# Variants of a minibinder against a Cyanophyceae SET domain-containing protein

The target is a SET domain-containing protein from Cyanophyceae.

Target sequence: MIEVKKILNKGRGIIATQDIPKGTLLEVAPVEIFPFEQKQSISETEVFKYYFVQLSEYGKSKDVKRYLIFGLASLCNHEKKPNARVEWIENEIGLWSHLIALKDINKGEEVTLFYTNIDEYINADKFV

Starting binder sequence: MVEFAREKYKNAKTKEDRKMAFRAIFAALIEIYFRNAFDLDEDEMVKILKEKFPNLSEKDEKFLLKQIKKFYKDLDNGNIKLIQ

This is the structural model for those sequences.
């Protein structure tokens, strides 16, 4: 349903190979969680570009975990109004990512995600 | 996520608790933004903040409104930062 292609002036991206209905599961991929002691080290490498966070963790811990998806979701580019999202599913084997279409995606359209750094808006030094 | 954030705000007693509550509130707002196909404007997001978090103090509401304004300014200017 999706493939890696070179996109003019954007590097690599993910392209729909057929029409995809809203709600379609595009990819199931294994996920690795970075140990706490490795966080500074990975921020100093190119791996920094590819990891994900879970929004639900922001109220639970100061130290939001970093997730690496071994799948095509890691190569999706950012859009202001994306057409896909990632869900996190744990089972007996481990943690998995589900790449899901948020809307109908036409053949040849780029599959995109929304990037943001929530910490830019909730910096503790600015509260109270 | 909204209910979790309400609980964190209600039970916040320390400066650190308040920080965690604001993190939870803003994350919940972003999730709502996602679930609405990224098609909420600033005014709609302000209404959602007031509807979902009616027990914010005047000071805390003003702070969060300022952060919502910054988020939408960054969207308009293309200044969206990558997730870290």
């Amino acid at each position: 349903m999706i493939e890696v292609k070179k996109i003019l002036n954007k590097g690599r991206g993910i392209i729909a190979t057929q029409d995809i209905p809203k709600g379609t599961l595009l990819e199931v991929a294994p996920v690795e969680i970075f140990p706490f002691e490795q966080k500074q080290s990975i921020s100093e490498t190119e791996v920094f570009k590819y990891y994900f966070v879970q929004l639900s963790e922001y109220g639970k811990s100061k130290d939001v975990k970093r997730y690496l998806i071994f799948g095509l979701a890691s190569l999706c580019n950012h859009e202001k109004k994306p057409n896909a999202r990632v869900e996190w599913i744990e089972n007996e084997i481990g943690l998995w990512s589900h790449l899901i279409a948020l809307k109908d995606i036409n053949k040849g359209e780029e599959v995109t995600l929304f990037y943001t750094n929530i910490d830019e808006y909730i910096n503790a030094d600015k509260f109270v | 996520m909204v209910e979790f954030a309400r609980e964190k705000y209600k039970n916040a007693k320390t400066k650190e608790d308040r920080k965690m509550a604001f993190r939870a509130i803003f994350a919940a707002l972003i999730e709502i933004y996602f679930r609405n196909a990224f098609d909420l404007d600033e005014d709609e997001m302000v209404k959602i903040l007031k509807e979902k978090f009616p027990n914010l103090s005047e000071k805390d509401e003003k702070f969060l409104l300022k952060q919502i304004k910054k988020f939408y300014k960054d969207l308009d200017n293309g200044n969206i930062k990558l997730i870290q």

All structures and binding outcomes described here are computer predictions, not measurements.

## A24→I and K81→I

In the starting design, the first parent, A24 in helix 2 grazes target G59. Binder loop residue K81 contacts target E120 and shares a backbone hydrogen bond with target N117. The pair of changes is predicted to be damaging and is dropped. No reliable pose emerges, and neither change can be singled out.

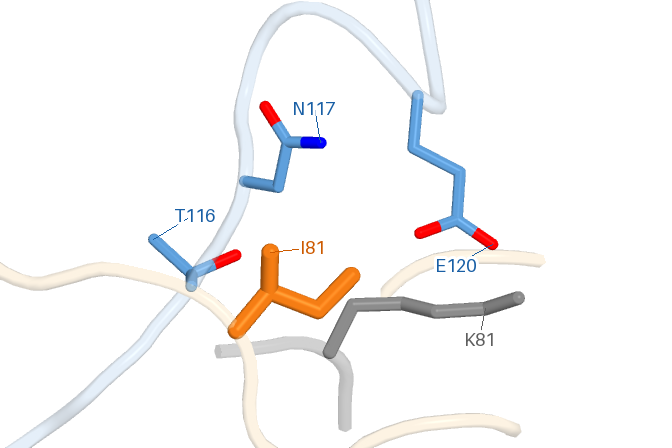
Binder K81→I near target T116, N117 and E120, with the old side chain gray, the new one orange and target residues blue. Dashes in these pictures mark polar contacts in a single prediction; the text goes by what most predictions agree on, which may be fewer bonds.

## F63→Y

F63, in binder helix 4, rests against target F127. Tyrosine is predicted to be tolerated without gain, so the parent stays. Y63 keeps that contact, suggesting that the added hydroxyl matters little, although binder R18 leaves target V128.

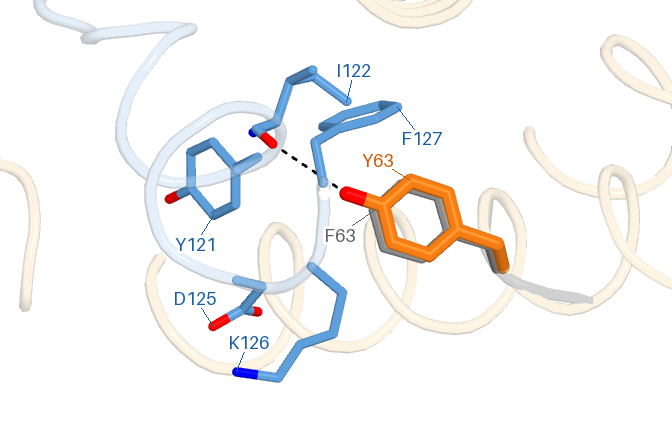
Binder F63→Y with target Y121, I122, K126 and F127.

## Y33→L

Binder Y33 lies in helix 2, against target F114. The predicted effect is neutral, and the parent is kept. L33 has no lasting partner, binder R18 leaves target V128, and binder D39 and D76 lose their salt bridges to target K81 and K80. These contacts therefore appear dispensable.

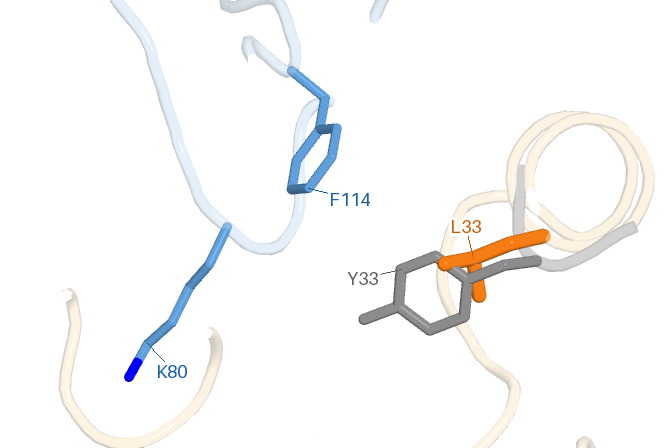
Binder Y33→L beside target K80 and F114.

## Y33→F

This change removes only the hydroxyl from the binder ring that meets target F114. It is predicted to be tolerated and is not carried forward. The modelled pose is uncertain, so contacts cannot explain the result.

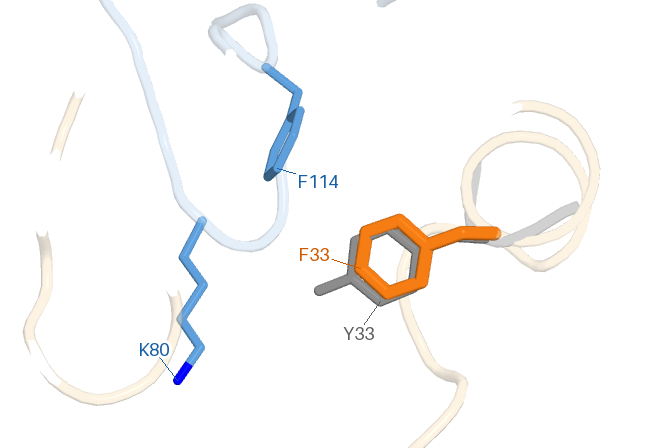
Binder Y33→F beside target K80 and F114.

## F63→V and L82→Y

Binder F63 contacts target F127, while binder loop residue L82 contacts target Y115. Predicted binding is about the same, leaving the parent in place. V63 only brushes target K126, Y82 finds no steady partner, and binder D74 approaches the similarly charged target E120. Neither original contact seems essential.

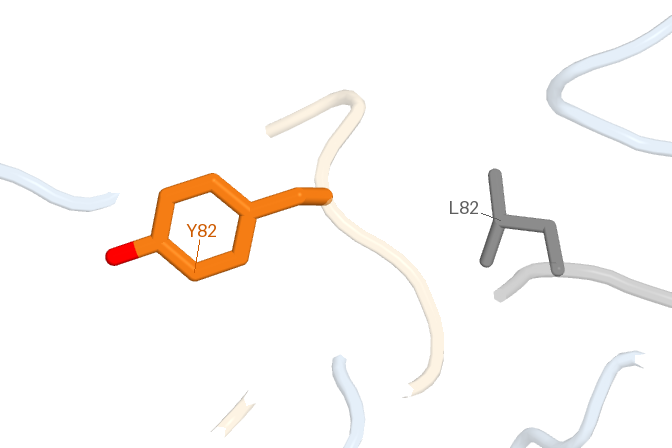
Binder L82→Y, with the old binder overlaid on the new pose and no target residue near enough to draw.

## F38→R and D39→E

In the binder loop after helix 2, F38 lies against target K81, P82, L102 and F114, and D39 forms a salt bridge with target K81. This variant is predicted to be damaging and is set aside. It cannot be placed reliably on the target. A long, positive arginine may suit the surroundings of target K81 poorly, but the variant does not separate the two changes.

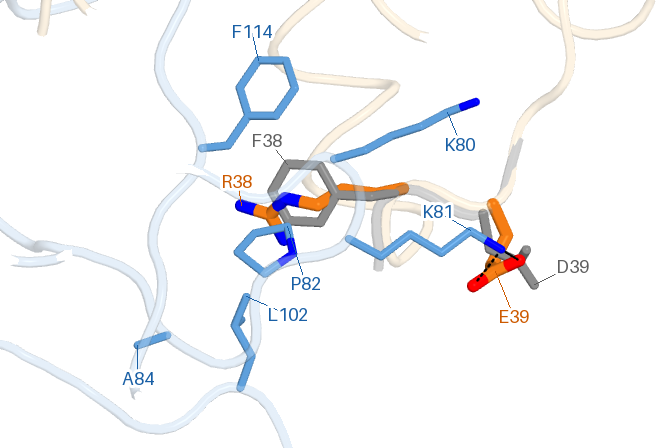
Binder F38→R and D39→E with target K80, K81, P82, L102 and F114.

## K19→F and F34→I

Both positions are in binder helix 2: K19 touches target A124 and F127, and F34 touches target L55 and F114. Together the changes are predicted to be advantageous, and the variant becomes the parent.

F19 retains the lysine's partners and adds target K62, I122 and N123. I34 keeps target F114 and exchanges L55 for R85. Binder F63 also gains target I122, while binder R18 loses target V128. An aromatic ring plausibly covers the nonpolar patch around target I122 and F127 better than a charged lysine does, although the gain could come from either change.

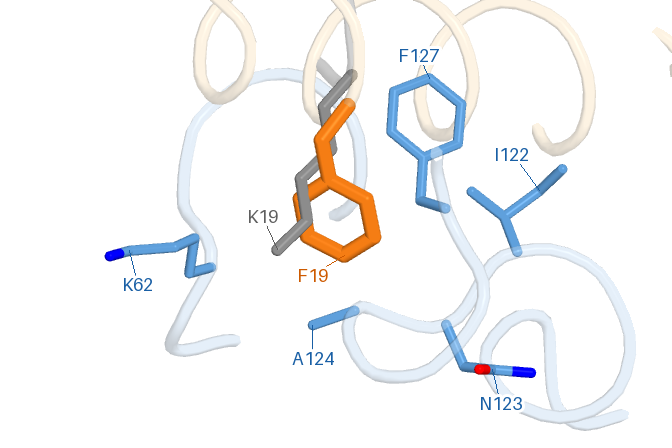
Binder K19→F among target K62, I122, N123, A124 and F127.

## D39→E and F63→Y

Binder D39 pairs with target K81, and binder F63 now touches target I122 and F127. The changes are predicted to be tolerated, and neither is adopted. E39 preserves the salt bridge, Y63 keeps only target F127, and binder I83 gains target N117. Tolerance of glutamate here points to R38 as the likelier cause of the earlier damage, though the parent differs.

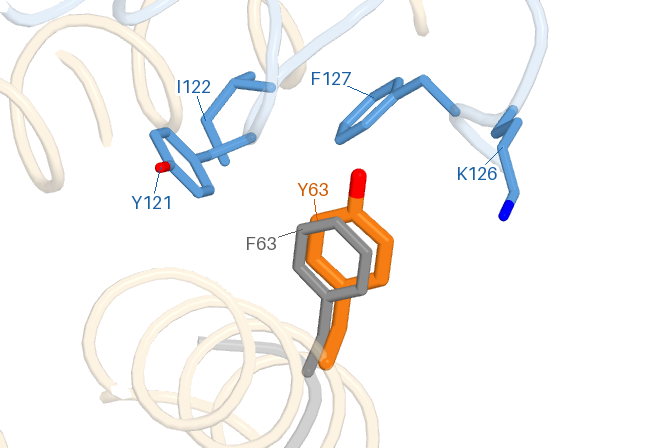
Binder F63→Y near target Y121, I122, K126 and F127.

## K8→I

K8, in binder helix 1, only just reaches target G59. Isoleucine makes no appreciable predicted difference, so the parent remains. I8 settles against target G59, while binder R23 loses its hydrogen bond to the backbone of target Y58. The two effects may cancel, or both may be minor.

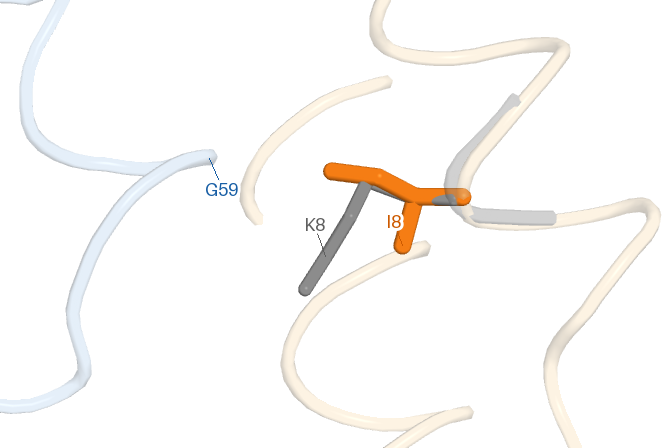
Binder K8→I next to target G59.

## A27→F and K59→F

A27, in binder helix 2, lightly touches target L55, Y58 and I118, whereas K59 in binder helix 4 has no consistent target contact. The pair is predicted to be severely damaging and is discarded. No dependable pose is available. A ring may not fit the space around the alanine's methyl group, but K59→F could also contribute.

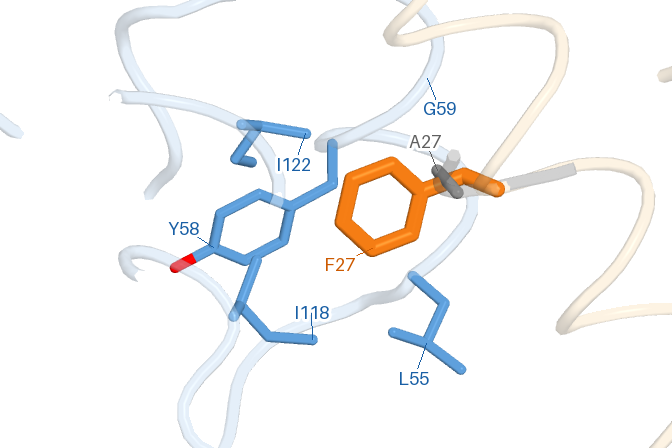
Binder A27→F among target L55, Y58, G59, I118 and I122.

## E16→W

E16, in binder helix 2, lies along target K62 and forms a salt bridge with it. Tryptophan is predicted to be tolerated, and the parent is unchanged. W16 still contacts target K62, so packing between the ring and the lysine may substitute for the charge pair.

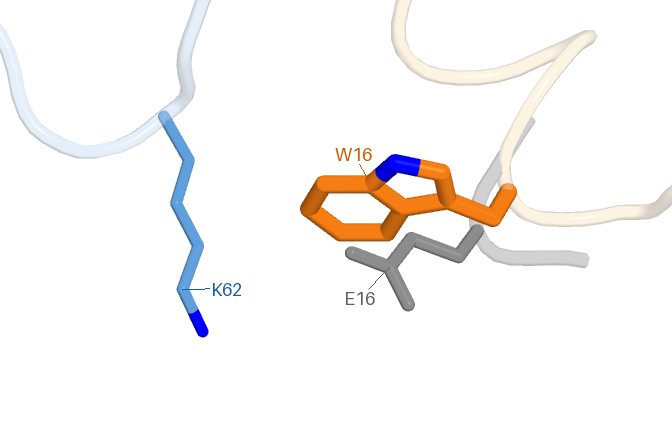
Binder E16→W next to target K62.

## K15→V and A27→L

In binder helix 2, K15 contacts target V128, and A27 skims target L55, Y58 and I118. This combination is predicted to be damaging and is not retained. Its pose is unresolved. Both variants that enlarge binder A27 lose ground, which suggests limited room there, although each carries a second change.

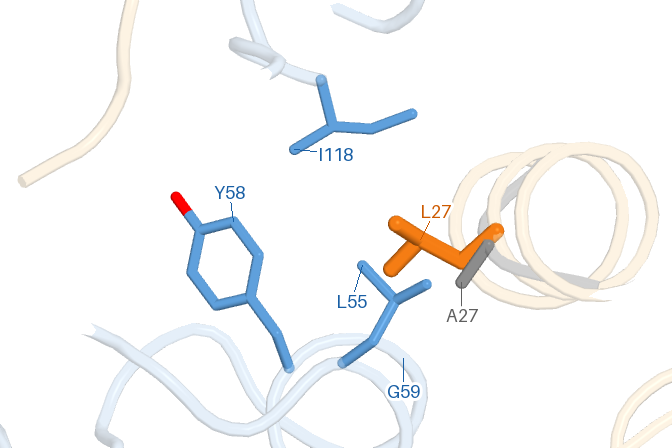
Binder A27→L among target L55, Y58, G59 and I118.

## K70→Y

K70, in binder helix 4, touches target Y121 and forms both a salt bridge with target E120 and a hydrogen bond to its backbone. The prediction is neutral, so lysine stays. Y70 keeps only the contact with target Y121, and binder F26 gains target I118. The polar links to target E120 appear replaceable.

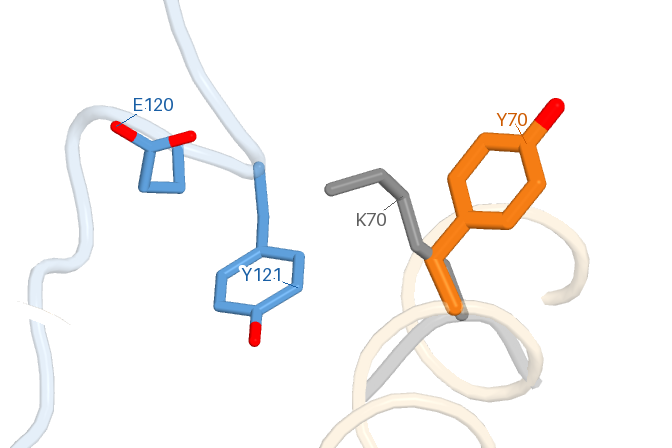
Binder K70→Y beside target E120 and Y121.

## D39→A

This change removes the binder carboxylate that pairs with target K81. It is predicted to be tolerated but does not displace the parent. A39 makes no persistent target contact. The salt bridge probably contributes little, as is common where water competes for surface charges.

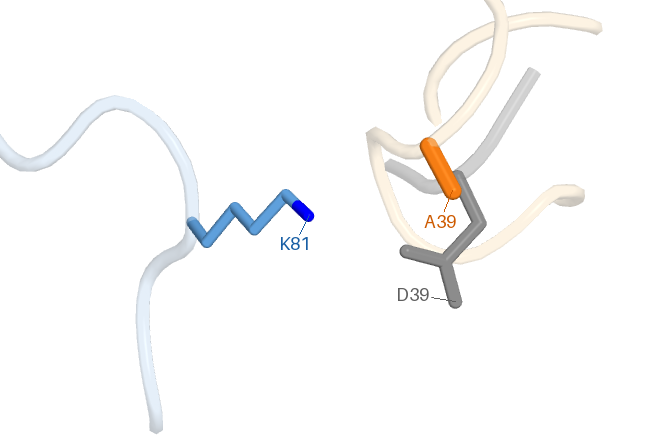
Binder D39→A near target K81.

## F38→I and D76→E

Binder F38 contacts target K81, P82, L102 and F114, while D76 in binder helix 4 forms a salt bridge with target K80. The variant is predicted to be advantageous, and both changes pass into the new parent.

I38 contacts target K103 instead, E76 has no stable partner, and binder D39 loses its salt bridge to target K81. Binder Y33 gains a hydrogen bond to the backbone of target K80. A smaller residue at binder position 38 may let this region seat more comfortably, although D76→E is not tested alone.

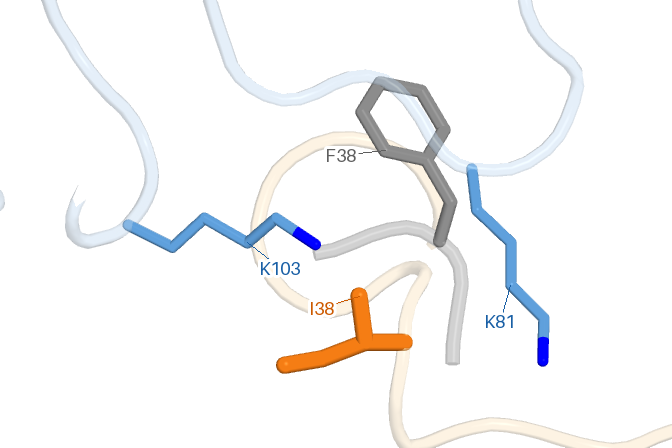
Binder F38→I near target K81 and K103, with the old binder overlaid on the new pose.

## M20→F and K70→L

In this parent, M20 in helix 2 lies across target G59, K60 and S61, and binder K70 touches target Y121. Both changes together are predicted to be tolerated, and the parent stands. F20 trades target K60 for K62, and L70 keeps target Y121. Binder E16 stops packing against target K62, and binder R23 shifts a hydrogen bond from the backbone of target S61 to that of I122. The contacts seem to rearrange without net benefit.

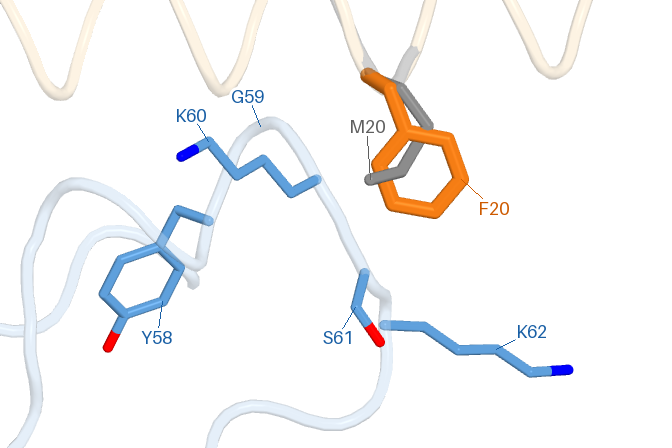
Binder M20→F along target Y58, G59, K60, S61 and K62.

## I38→G

Binder I38 rests against target K103, and glycine removes its side chain entirely. The change is predicted to be strongly advantageous and is kept.

G38 makes only glancing contact with target K80, K81 and P82. However, binder A37 now meets target K103, and binder D39 recovers its salt bridge with target K81. Because this change is made alone, the gain belongs to it. Glycine's small size and backbone freedom probably let the loop fit more closely. The salt bridge is a less likely explanation, given the neutral result of D39→A in an earlier parent.

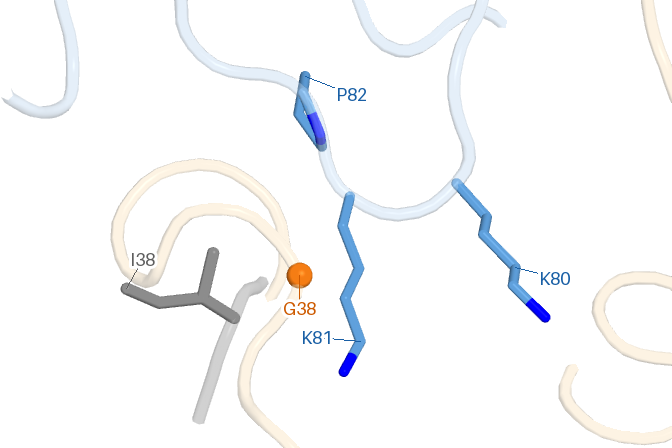
Binder I38→G near target K80, K81 and P82, with the old binder overlaid on the new pose.

## The design carrying K19→F, F34→I, F38→G and D76→E

The best design combines these four changes. It is predicted to bind far better than the start, and its interface is modelled with confidence.

Final binder sequence: MVEFAREKYKNAKTKEDRFMAFRAIFAALIEIYIRNAGDLDEDEMVKILKEKFPNLSEKDEKFLLKQIKKFYKDLENGNIKLIQ

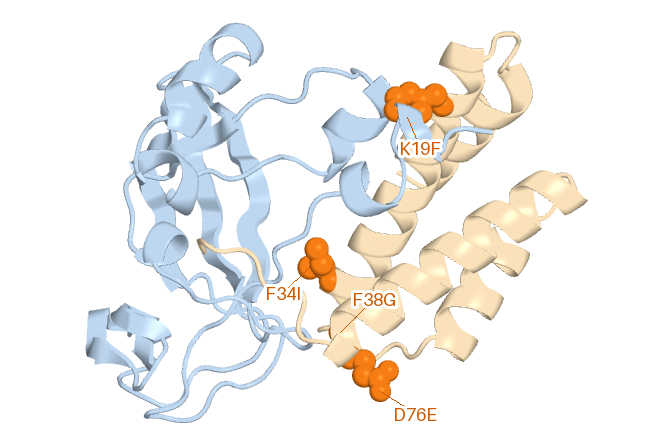
The whole final complex, with the target pale blue, the binder pale orange and side chains that differ from the start as orange spheres.

The predictions favor a largely nonpolar face on binder helix 2. Its aromatic F19, F22 and F26 cover target Y121, I122 and F127, while its I30, Y33 and I34 meet target L55, I118 and F114. Binder R23 adds a salt bridge to target D119 and hydrogen bonds to the target backbone. From binder helix 4, Q67, F71, D74 and L75 gather around target Y121 and F114. Most of these positions are never varied, so their importance is inferred from contacts.

The clearest preference is for glycine at binder position 38, where fewer direct contacts accompany better predicted binding. Binder F19 and I34 are favored as a pair, while binder positions 8, 16, 20, 33, 39, 63, 70 and 82 accept the substitutions tried without gain. On the evidence of paired changes, the predictions argue against a bulky side chain at binder position 27, arginine at 38, and isoleucines at 24 and 81 together.